Designing an antibody Fv against the UPF0102 protein C7438_1353

The target is C7438_1353, a UPF0102 protein from Bacillota, and the sequence used here may represent a single domain of it.

Target sequence: MRAFETGRLGEALARRYLEERGYRIVGQNIRFRFGEIDLVATRDDYLVFVEVKTRRREGNFGTGREAVTPRKSSRLVRLAQAYVLRYGCDGRRIRFDVIEVVLDVRRRKARVLHLPNAFEM

The site is rich in arginine, with hydrophobic patches among the charges, and the binder is an antibody Fv.

Starting design: VH: EVQLVQSGAEVKKPGESLKISCKGSGYFFTSSLIGWVRQMPGKGLEWMGIINLQFDDTRYSPSFQGQVTISADKSITTAYLQWSSLKASDTAMYYCAREGFINYVDVYDLWGQGTLVTVSS VL: DIVMTQTPLSSPVTLGQPASISCRSSQSLVDSEGYTYLSWLQQRPGQPPRLLIYEASNRFSGVPDRFSGSGAGTDFTLKISRVEAEDVGVYYCMQLDEEPYTFGGGTKVEIK

Modelled complex:
Amino acid sequence: MRAFETGRLGEALARRYLEERGYRIVGQNIRFRFGEIDLVATRDDYLVFVEVKTRRREGNFGTGREAVTPRKSSRLVRLAQAYVLRYGCDGRRIRFDVIEVVLDVRRRKARVLHLPNAFEM
Amino acid sequence: EVQLVQSGAEVKKPGESLKISCKGSGYFFTSSLIGWVRQMPGKGLEWMGIINLQFDDTRYSPSFQGQVTISADKSITTAYLQWSSLKASDTAMYYCAREGFINYVDVYDLWGQGTLVTVSS
Amino acid sequence: DIVMTQTPLSSPVTLGQPASISCRSSQSLVDSEGYTYLSWLQQRPGQPPRLLIYEASNRFSGVPDRFSGSGAGTDFTLKISRVEAEDVGVYYCMQLDEEPYTFGGGTKVEIK
Repeated sequence: MRAFETGRLGEALARRYLEERGYRIVGQNIRFRFGEIDLVATRDDYLVFVEVKTRRREGNFGTGREAVTPRKSSRLVRLAQAYVLRYGCDGRRIRFDVIEVVLDVRRRKARVLHLPNAFEM
Repeated sequence: EVQLVQSGAEVKKPGESLKISCKGSGYFFTSSLIGWVRQMPGKGLEWMGIINLQFDDTRYSPSFQGQVTISADKSITTAYLQWSSLKASDTAMYYCAREGFINYVDVYDLWGQGTLVTVSS
Repeated sequence: DIVMTQTPLSSPVTLGQPASISCRSSQSLVDSEGYTYLSWLQQRPGQPPRLLIYEASNRFSGVPDRFSGSGAGTDFTLKISRVEAEDVGVYYCMQLDEEPYTFGGGTKVEIK
């Protein structure tokens, strides 16, 4: 599976993961001049901006172990600000999440690691 | 509470059919993997196969291919193990287990209580 | 199929003394990213198995620190530093590296 197809599958699985957990997806691949937001979701009183990281287990040979960790991303924060300016937040609180999708394509397995509230404003 | 609850003990005669169940609750069953494990009386554990509900994919140990059918009904969060024609040698304890994903490693982290199947003439 | 060889078959132990269980796989359990797919399970009398150790050495949530796992590649060890009455049961190593998943033959730990 090529990198382009891997990224599309990873985003689809991340979207399904969130939908199964009661999130409503309100945006996908939302583009601005300076970047794009992978997923935008709502649940309860949160408007959630999601960064999706997809990796293939077979394609990561030699890179060692990587864990899903919180990190600050000023680009996603700026994109979220642009989103809210254009579409509003409907009174919801803003949250930034990371979802990592780990694909084992040969065995047709997908594993999703969700880190809610991964960034601070 | 996160759990797998299996159907009750069964007493059957050779040649009869049987379908036993494993109901998941307290977690998101429809994106999970459920394995089945046999334990013959006084013996160890044997992996029978697994159903991957993300992709509706079922795989069997070669020792059990064609001997049993693994299936699921996502609408009632239940996995099944079934025989079309039981043999006395099918007398055993049968466990279902969830295949979880912890720190990038697949594990069987949640087990049902077991279903005792007794097949005798 | 990956063959898992477990020794000893039975480990009678005096209460409060250590127990040591060995597991050997017929091939390396390390994947292409360096993760080791070896778990240890405990099955108390009359109960289902439960996860104790994953990735050879990591204790699962709620497992007492008297349990420890070690090893790499093909040779693995489970140790109980001070056996308690509740530790009676059968212990299995399990590989999840390659289907079909396979188990060791089990080690019965009992108080003598």

Numbering is sequential along each chain and follows no antibody scheme. Binder residues are marked VH or VL, and unmarked residues belong to the target. The site includes a helical face with L13, R16, Y17, E20 and R21, strand residues E100, V102 and R108 through L113, the neighbouring R106 and R107, and a region running from R55 to R65. All structures and outcomes are computed, so statements about binding describe the predicted interface and have not been tested by experiment.

The first round changes F to Y at VH position 28 and Q to F at VH position 54, and predicted binding is essentially unchanged. VH Y28 lies against E20 and R21 just as phenylalanine does. VH F54 keeps the backbone hydrogen bond to R16 but trades the glutamine's hydrogen bond and packing with A110 for packing on L13 and R16. The starting design remains the parent sequence.

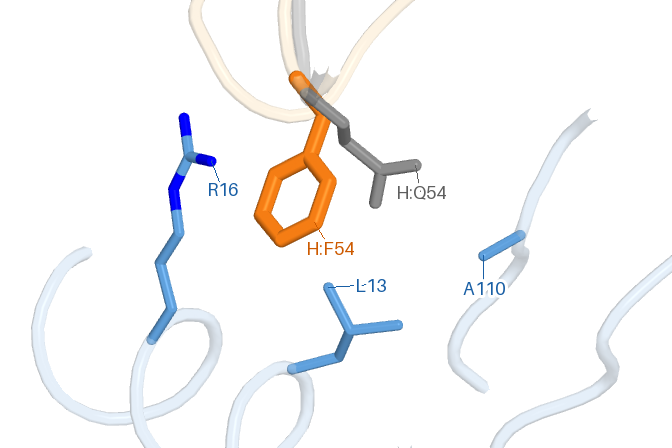
Q to F at VH position 54 beside L13, R16 and A110, with the old side chain gray, the new one orange and target residues blue. In every panel, a dashed line is a polar contact in that particular model; the description keeps to bonds found in a majority of the models.

Round 2 changes F to Q at VH position 101, and the modelled interaction gets much weaker. In the parent sequence, this CDR-H3 ring rests on R111 and L113. The mutant cannot be placed reliably on the target. Glutamine is probably a poor substitute for a flat, nonpolar surface against leucine and the long arginine side chain, and the mutation is dropped.

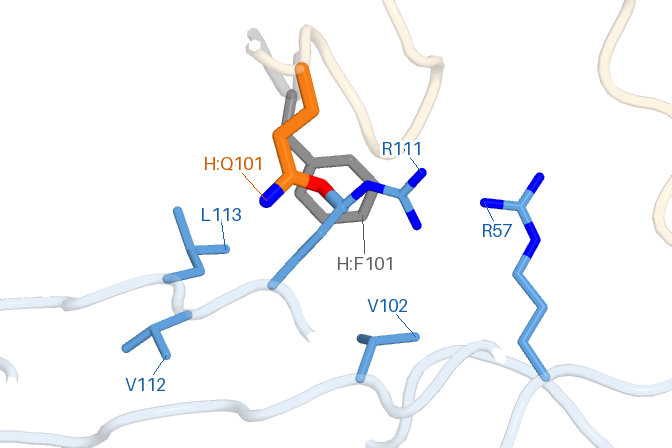
F to Q at VH position 101, with V102, R111 and L113.

Round 3 pairs F to W at VH position 101 with Y to K at VL position 101, leaving predicted binding about level. VH W101 packs on R111 and V112, which suggests that another aromatic can serve here. VL K101 lacks the tyrosine's hydrogen bond to K109, and the CDR-H3 backbone loses its bonds to R111, though a new salt bridge from VL E98 to R106 may compensate. Neither mutation is kept.

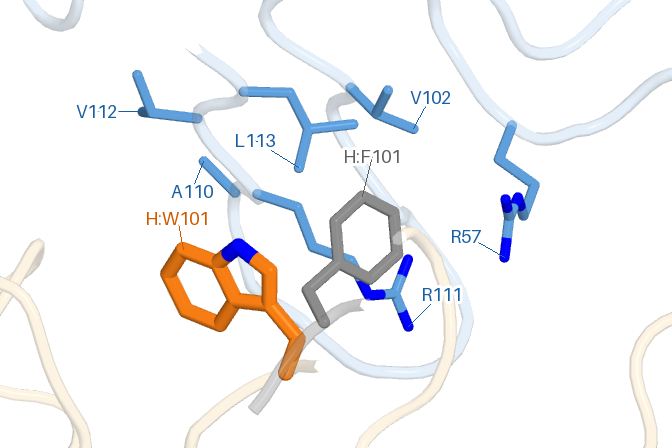
F to W at VH position 101, near R111, V112 and L113.

In round 4, Q to L at VH position 54 and E to D at VL position 33 are together predicted to impair binding. VH L54 leaves A110 for L13 and R16. The shorter VL D33 keeps the salt bridge to R57 but no longer reaches R55, and VH S31 loses its hydrogen bond to E20. New salt bridges from VL D31 to R106 and R107 apparently do not make up the difference, and the parent sequence stands.

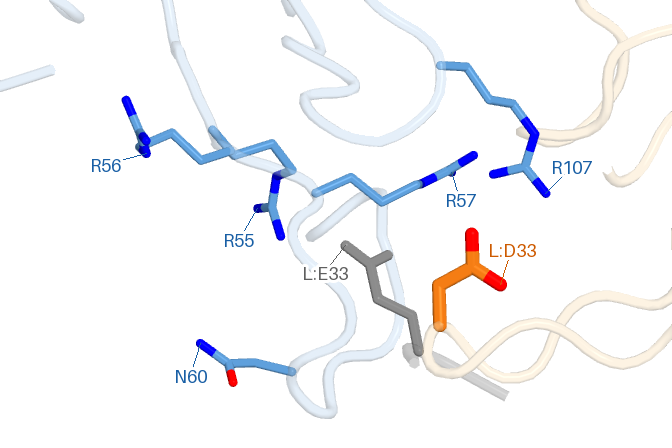
E to D at VL position 33, with R55, R57 and R107.

Round 5 introduces F to R at VH position 28 and F to D at VH position 101, and the modelled interaction gets weaker. The pair removes the rings that cover E20 and R21 on the helix and R111 and L113 on the strand. Lost packing is a plausible cause, but the mutant's placement is too uncertain to show what the charged replacements do. Both are discarded.

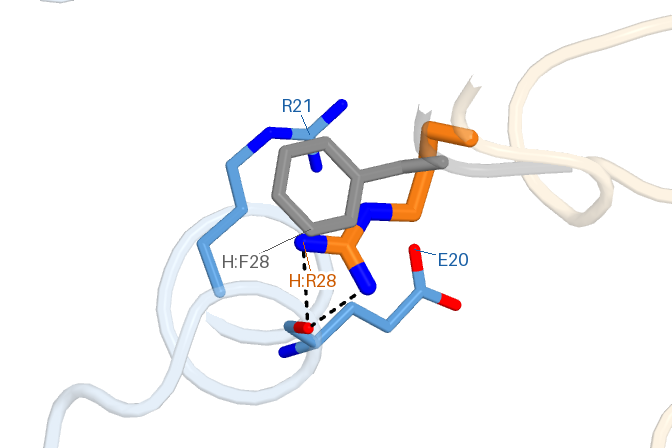
F to R at VH position 28, beside E20 and R21.

Round 6 combines F to Q at VH position 55 with Y to W at VH position 104, and predicted binding falls sharply. In the parent sequence, VH F55 contacts L13 and R108 through A110. VH Y104 sits against A67, E100, V102 and L113 while hydrogen bonding to E100 and the V68 backbone. Tryptophan may not fit that arrangement, but no dependable structure emerges and the two effects cannot be separated. The pair is set aside.

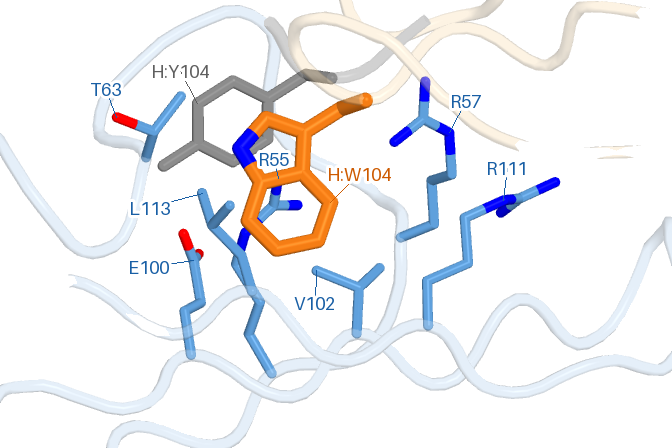
Y to W at VH position 104, among R57, E100, V102 and L113.

Round 7 combines F to L at VH position 55 with L to A at VL position 96, and the modelled interaction gets much stronger. VH L55 retains only K109 from the phenylalanine's wider footprint. VL A96 just grazes R107, where leucine has no persistent target contact, and VH D106 gains packing on K109. These contacts do not explain so large a gain, although smaller side chains might let the loops settle better. Both mutations enter the parent sequence.

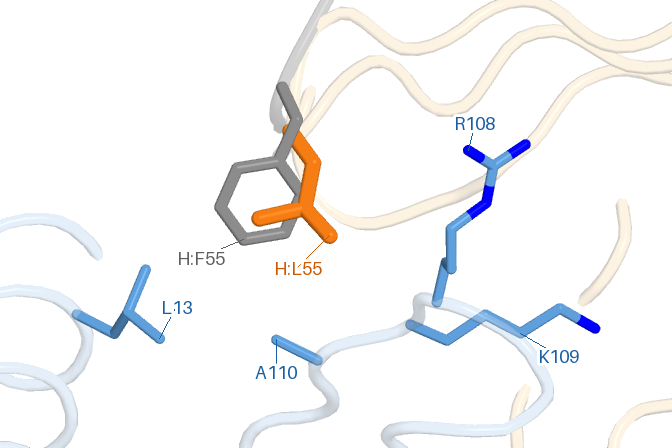
F to L at VH position 55, with L13, R108, K109 and A110.

In round 8, F to I at VH position 28 and Y to F at VH position 104 are predicted to impair binding severely. VH I28 still touches R21 and adds E20. VH F104 keeps its backbone bond to R57 and its contact with L113, but loses the hydrogen bonds to E100 and V68 and the packing on A67, E100 and V102. The missing hydroxyl is the likelier cause, though it is not tested alone. Neither mutation carries forward.

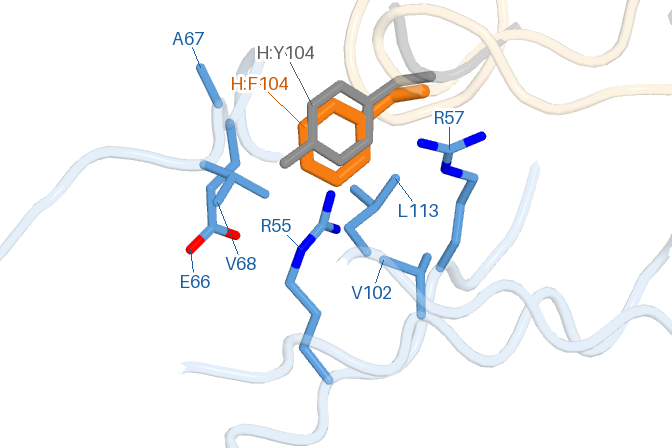
Y to F at VH position 104, near A67, V68, V102 and L113.

Round 9 changes Y to S at VL position 35 and Y to R at VL position 101, giving a far weaker modelled interaction. In the parent sequence, VL Y35 leans on R57 and R65, and VL Y101 hydrogen bonds to K109. The mutant has no trustworthy binding geometry, but serine would offer less packing surface and arginine would add positive charge near a lysine. The parent sequence is unchanged.

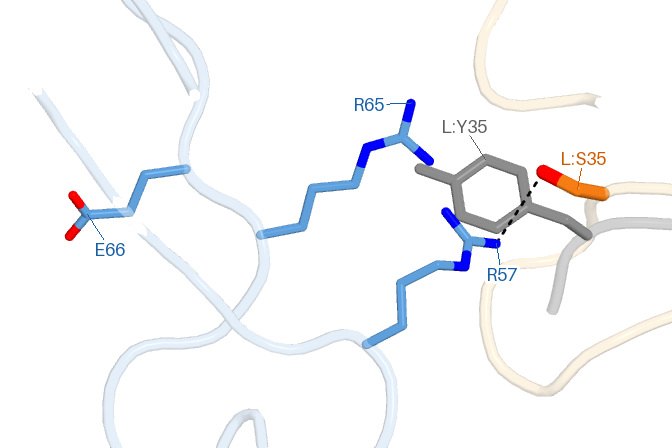
Y to S at VL position 35, with R57, R65 and E66.

With Y to I at VH position 104 and Y to K at VL position 35, round 10 is predicted to impair binding greatly. VH I104 holds none of the tyrosine's contacts, and VL K35 gives up packing on R57 and R65 and sits near R111, where repulsion is likely. The Fv shifts on the target, moving VH L55 from K109 to L9. Both mutations are dropped.

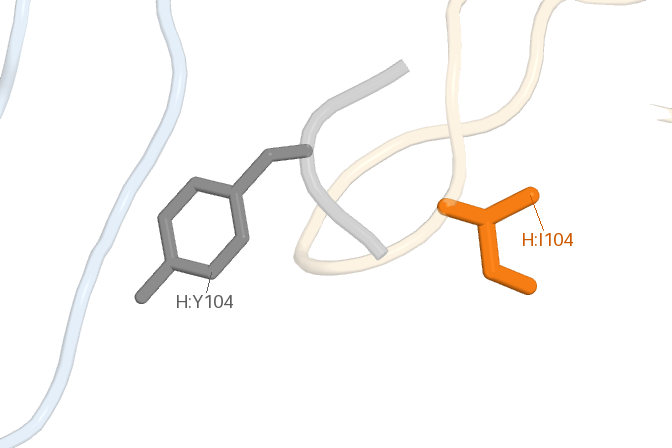
Y to I at VH position 104, with the old binder laid onto the new pose and no target residue close enough to draw.

Round 11 tries L to Y at VH position 55 and Y to W at VL position 37, and the modelled interaction gets much weaker. VH Y55 contacts L9 and R108 in place of K109. VL W37 stays against R107 but lacks the tyrosine's hydrogen bonds to R57 and R107. The Fv moves, perhaps to accommodate the extra bulk, and CDR-H1 loses hydrogen bonds to E20 and R21. The parent sequence stays as it is.

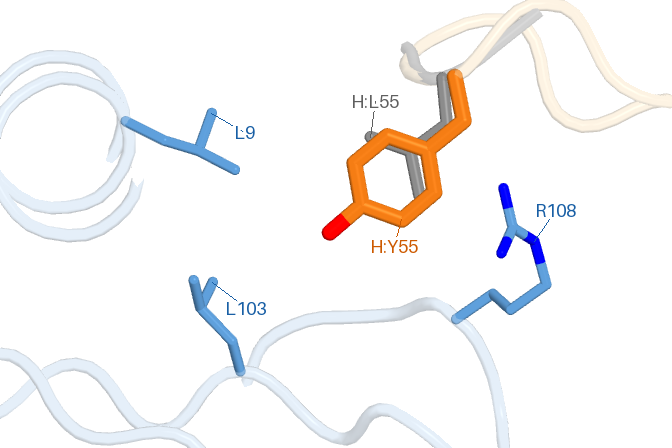
L to Y at VH position 55 near L9, L103 and R108, with the old binder laid onto the new pose.

Round 12 makes Y to D at VH position 104 and T to I at VL position 36, and predicted binding weakens. Neither residue at VL position 36 steadily engages the target, which points to VH D104. It keeps only the backbone bond to R57, and the CDR-H3 backbone also releases R111. New salt bridges, from VH D56 to R16 and VL D31 to R57, may soften the loss. The pair is not retained.

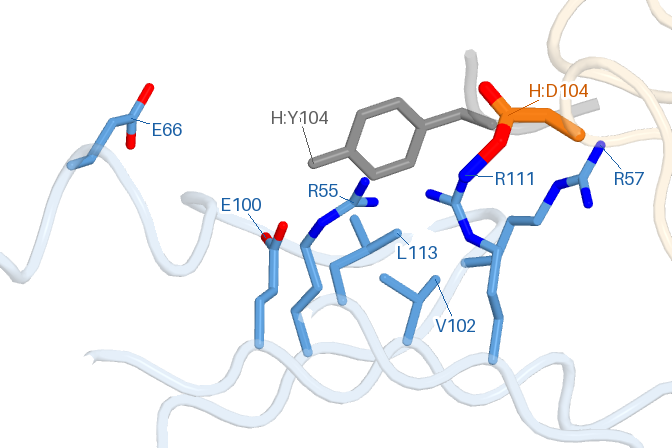
Y to D at VH position 104, among R55, R57, E100 and V102.

In round 13, S to E at VH position 32 is predicted to improve binding. Serine only brushes R111, whereas the longer, negatively charged glutamate forms a salt bridge with it. The mutation is made alone, so the gain belongs to it, most likely through that charge pair. VH E32 joins the parent sequence.

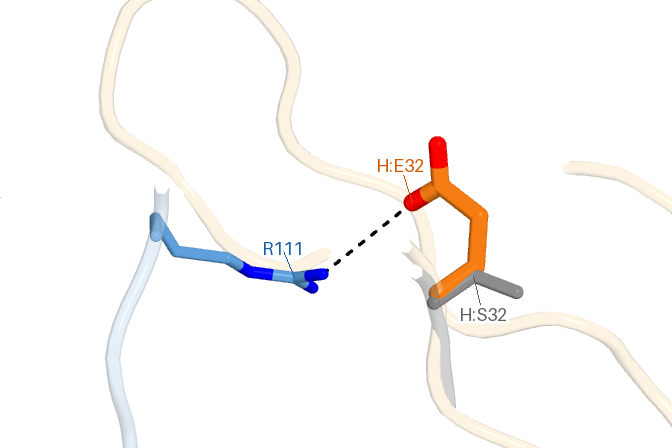
S to E at VH position 32, beside R111.

Round 14 changes Q to F at VH position 54 and E to T at VL position 33, and the modelled interaction gets stronger. VH F54 keeps the backbone bond to R16 and adds packing on L13, R16, Y17, E20 and V112. VL T33 gives up the salt bridges to R55 and R57, but hydrogen bonds to R57 and packs on R57, E58 and F61. VH Y104 and VL Y35 also gain contact with F61. Both mutations are kept. VH F54 is also part of the neutral pair in round 1, so the gain may depend on VL T33 or on the changed parent sequence.

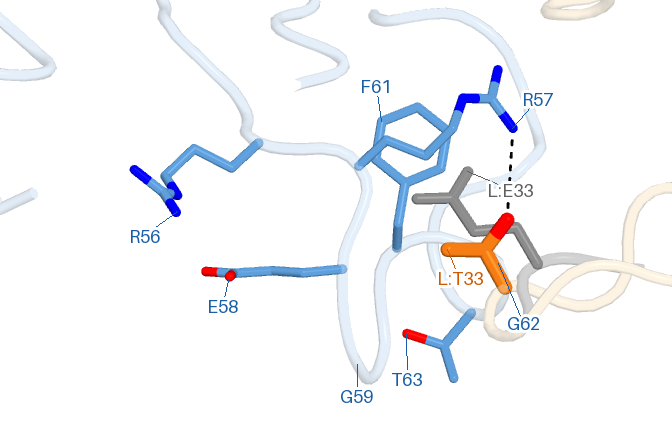
E to T at VL position 33, with R57, E58 and F61.

The best design is the product of round 14, and it is predicted to bind far better than the start, with a confidently modelled interface. In VH it carries S to E at position 32, Q to F at position 54 and F to L at position 55. In VL it carries E to T at position 33 and L to A at position 96.

Final design: VH: EVQLVQSGAEVKKPGESLKISCKGSGYFFTSELIGWVRQMPGKGLEWMGIINLFLDDTRYSPSFQGQVTISADKSITTAYLQWSSLKASDTAMYYCAREGFINYVDVYDLWGQGTLVTVSS VL: DIVMTQTPLSSPVTLGQPASISCRSSQSLVDSTGYTYLSWLQQRPGQPPRLLIYEASNRFSGVPDRFSGSGAGTDFTLKISRVEAEDVGVYYCMQADEEPYTFGGGTKVEIK

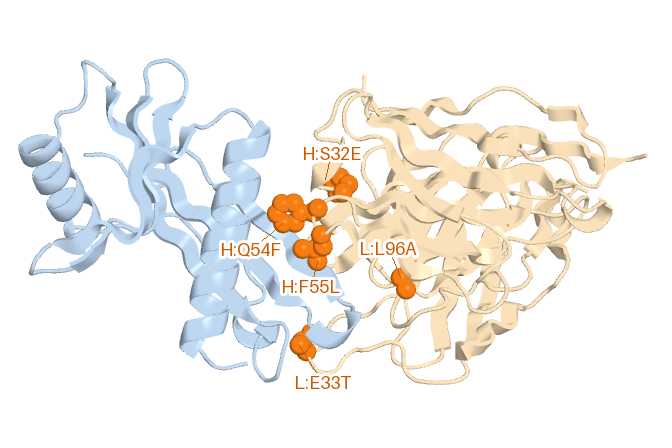
The final complex, with the target pale blue, the binder pale orange and side chains that differ from the start shown as orange spheres.

Against this target, the predictions favor acidic side chains around an aromatic core. VH E32, E99 and D106 meet the charges of K109 and R111, VH D57 pairs with R108, and VL D31 and D97 cover R57, R106 and R107 between them. VH position 101 suits an aromatic ring against R111. VH position 104 suits tyrosine, which packs on V102 and L113 while bonding to E100. Every replacement there is predicted to weaken binding, although each comes with a second mutation.

On the evidence of paired mutations, the predictions also favor phenylalanine at VH position 54 with threonine at VL position 33, leucine at VH position 55 with alanine at VL position 96, and keeping the tyrosines at VL positions 35 and 37. They argue against glutamine or aspartate at VH position 101, added bulk at VH position 55 and VL position 37, and positive charge at VL position 35, close to the target's arginines.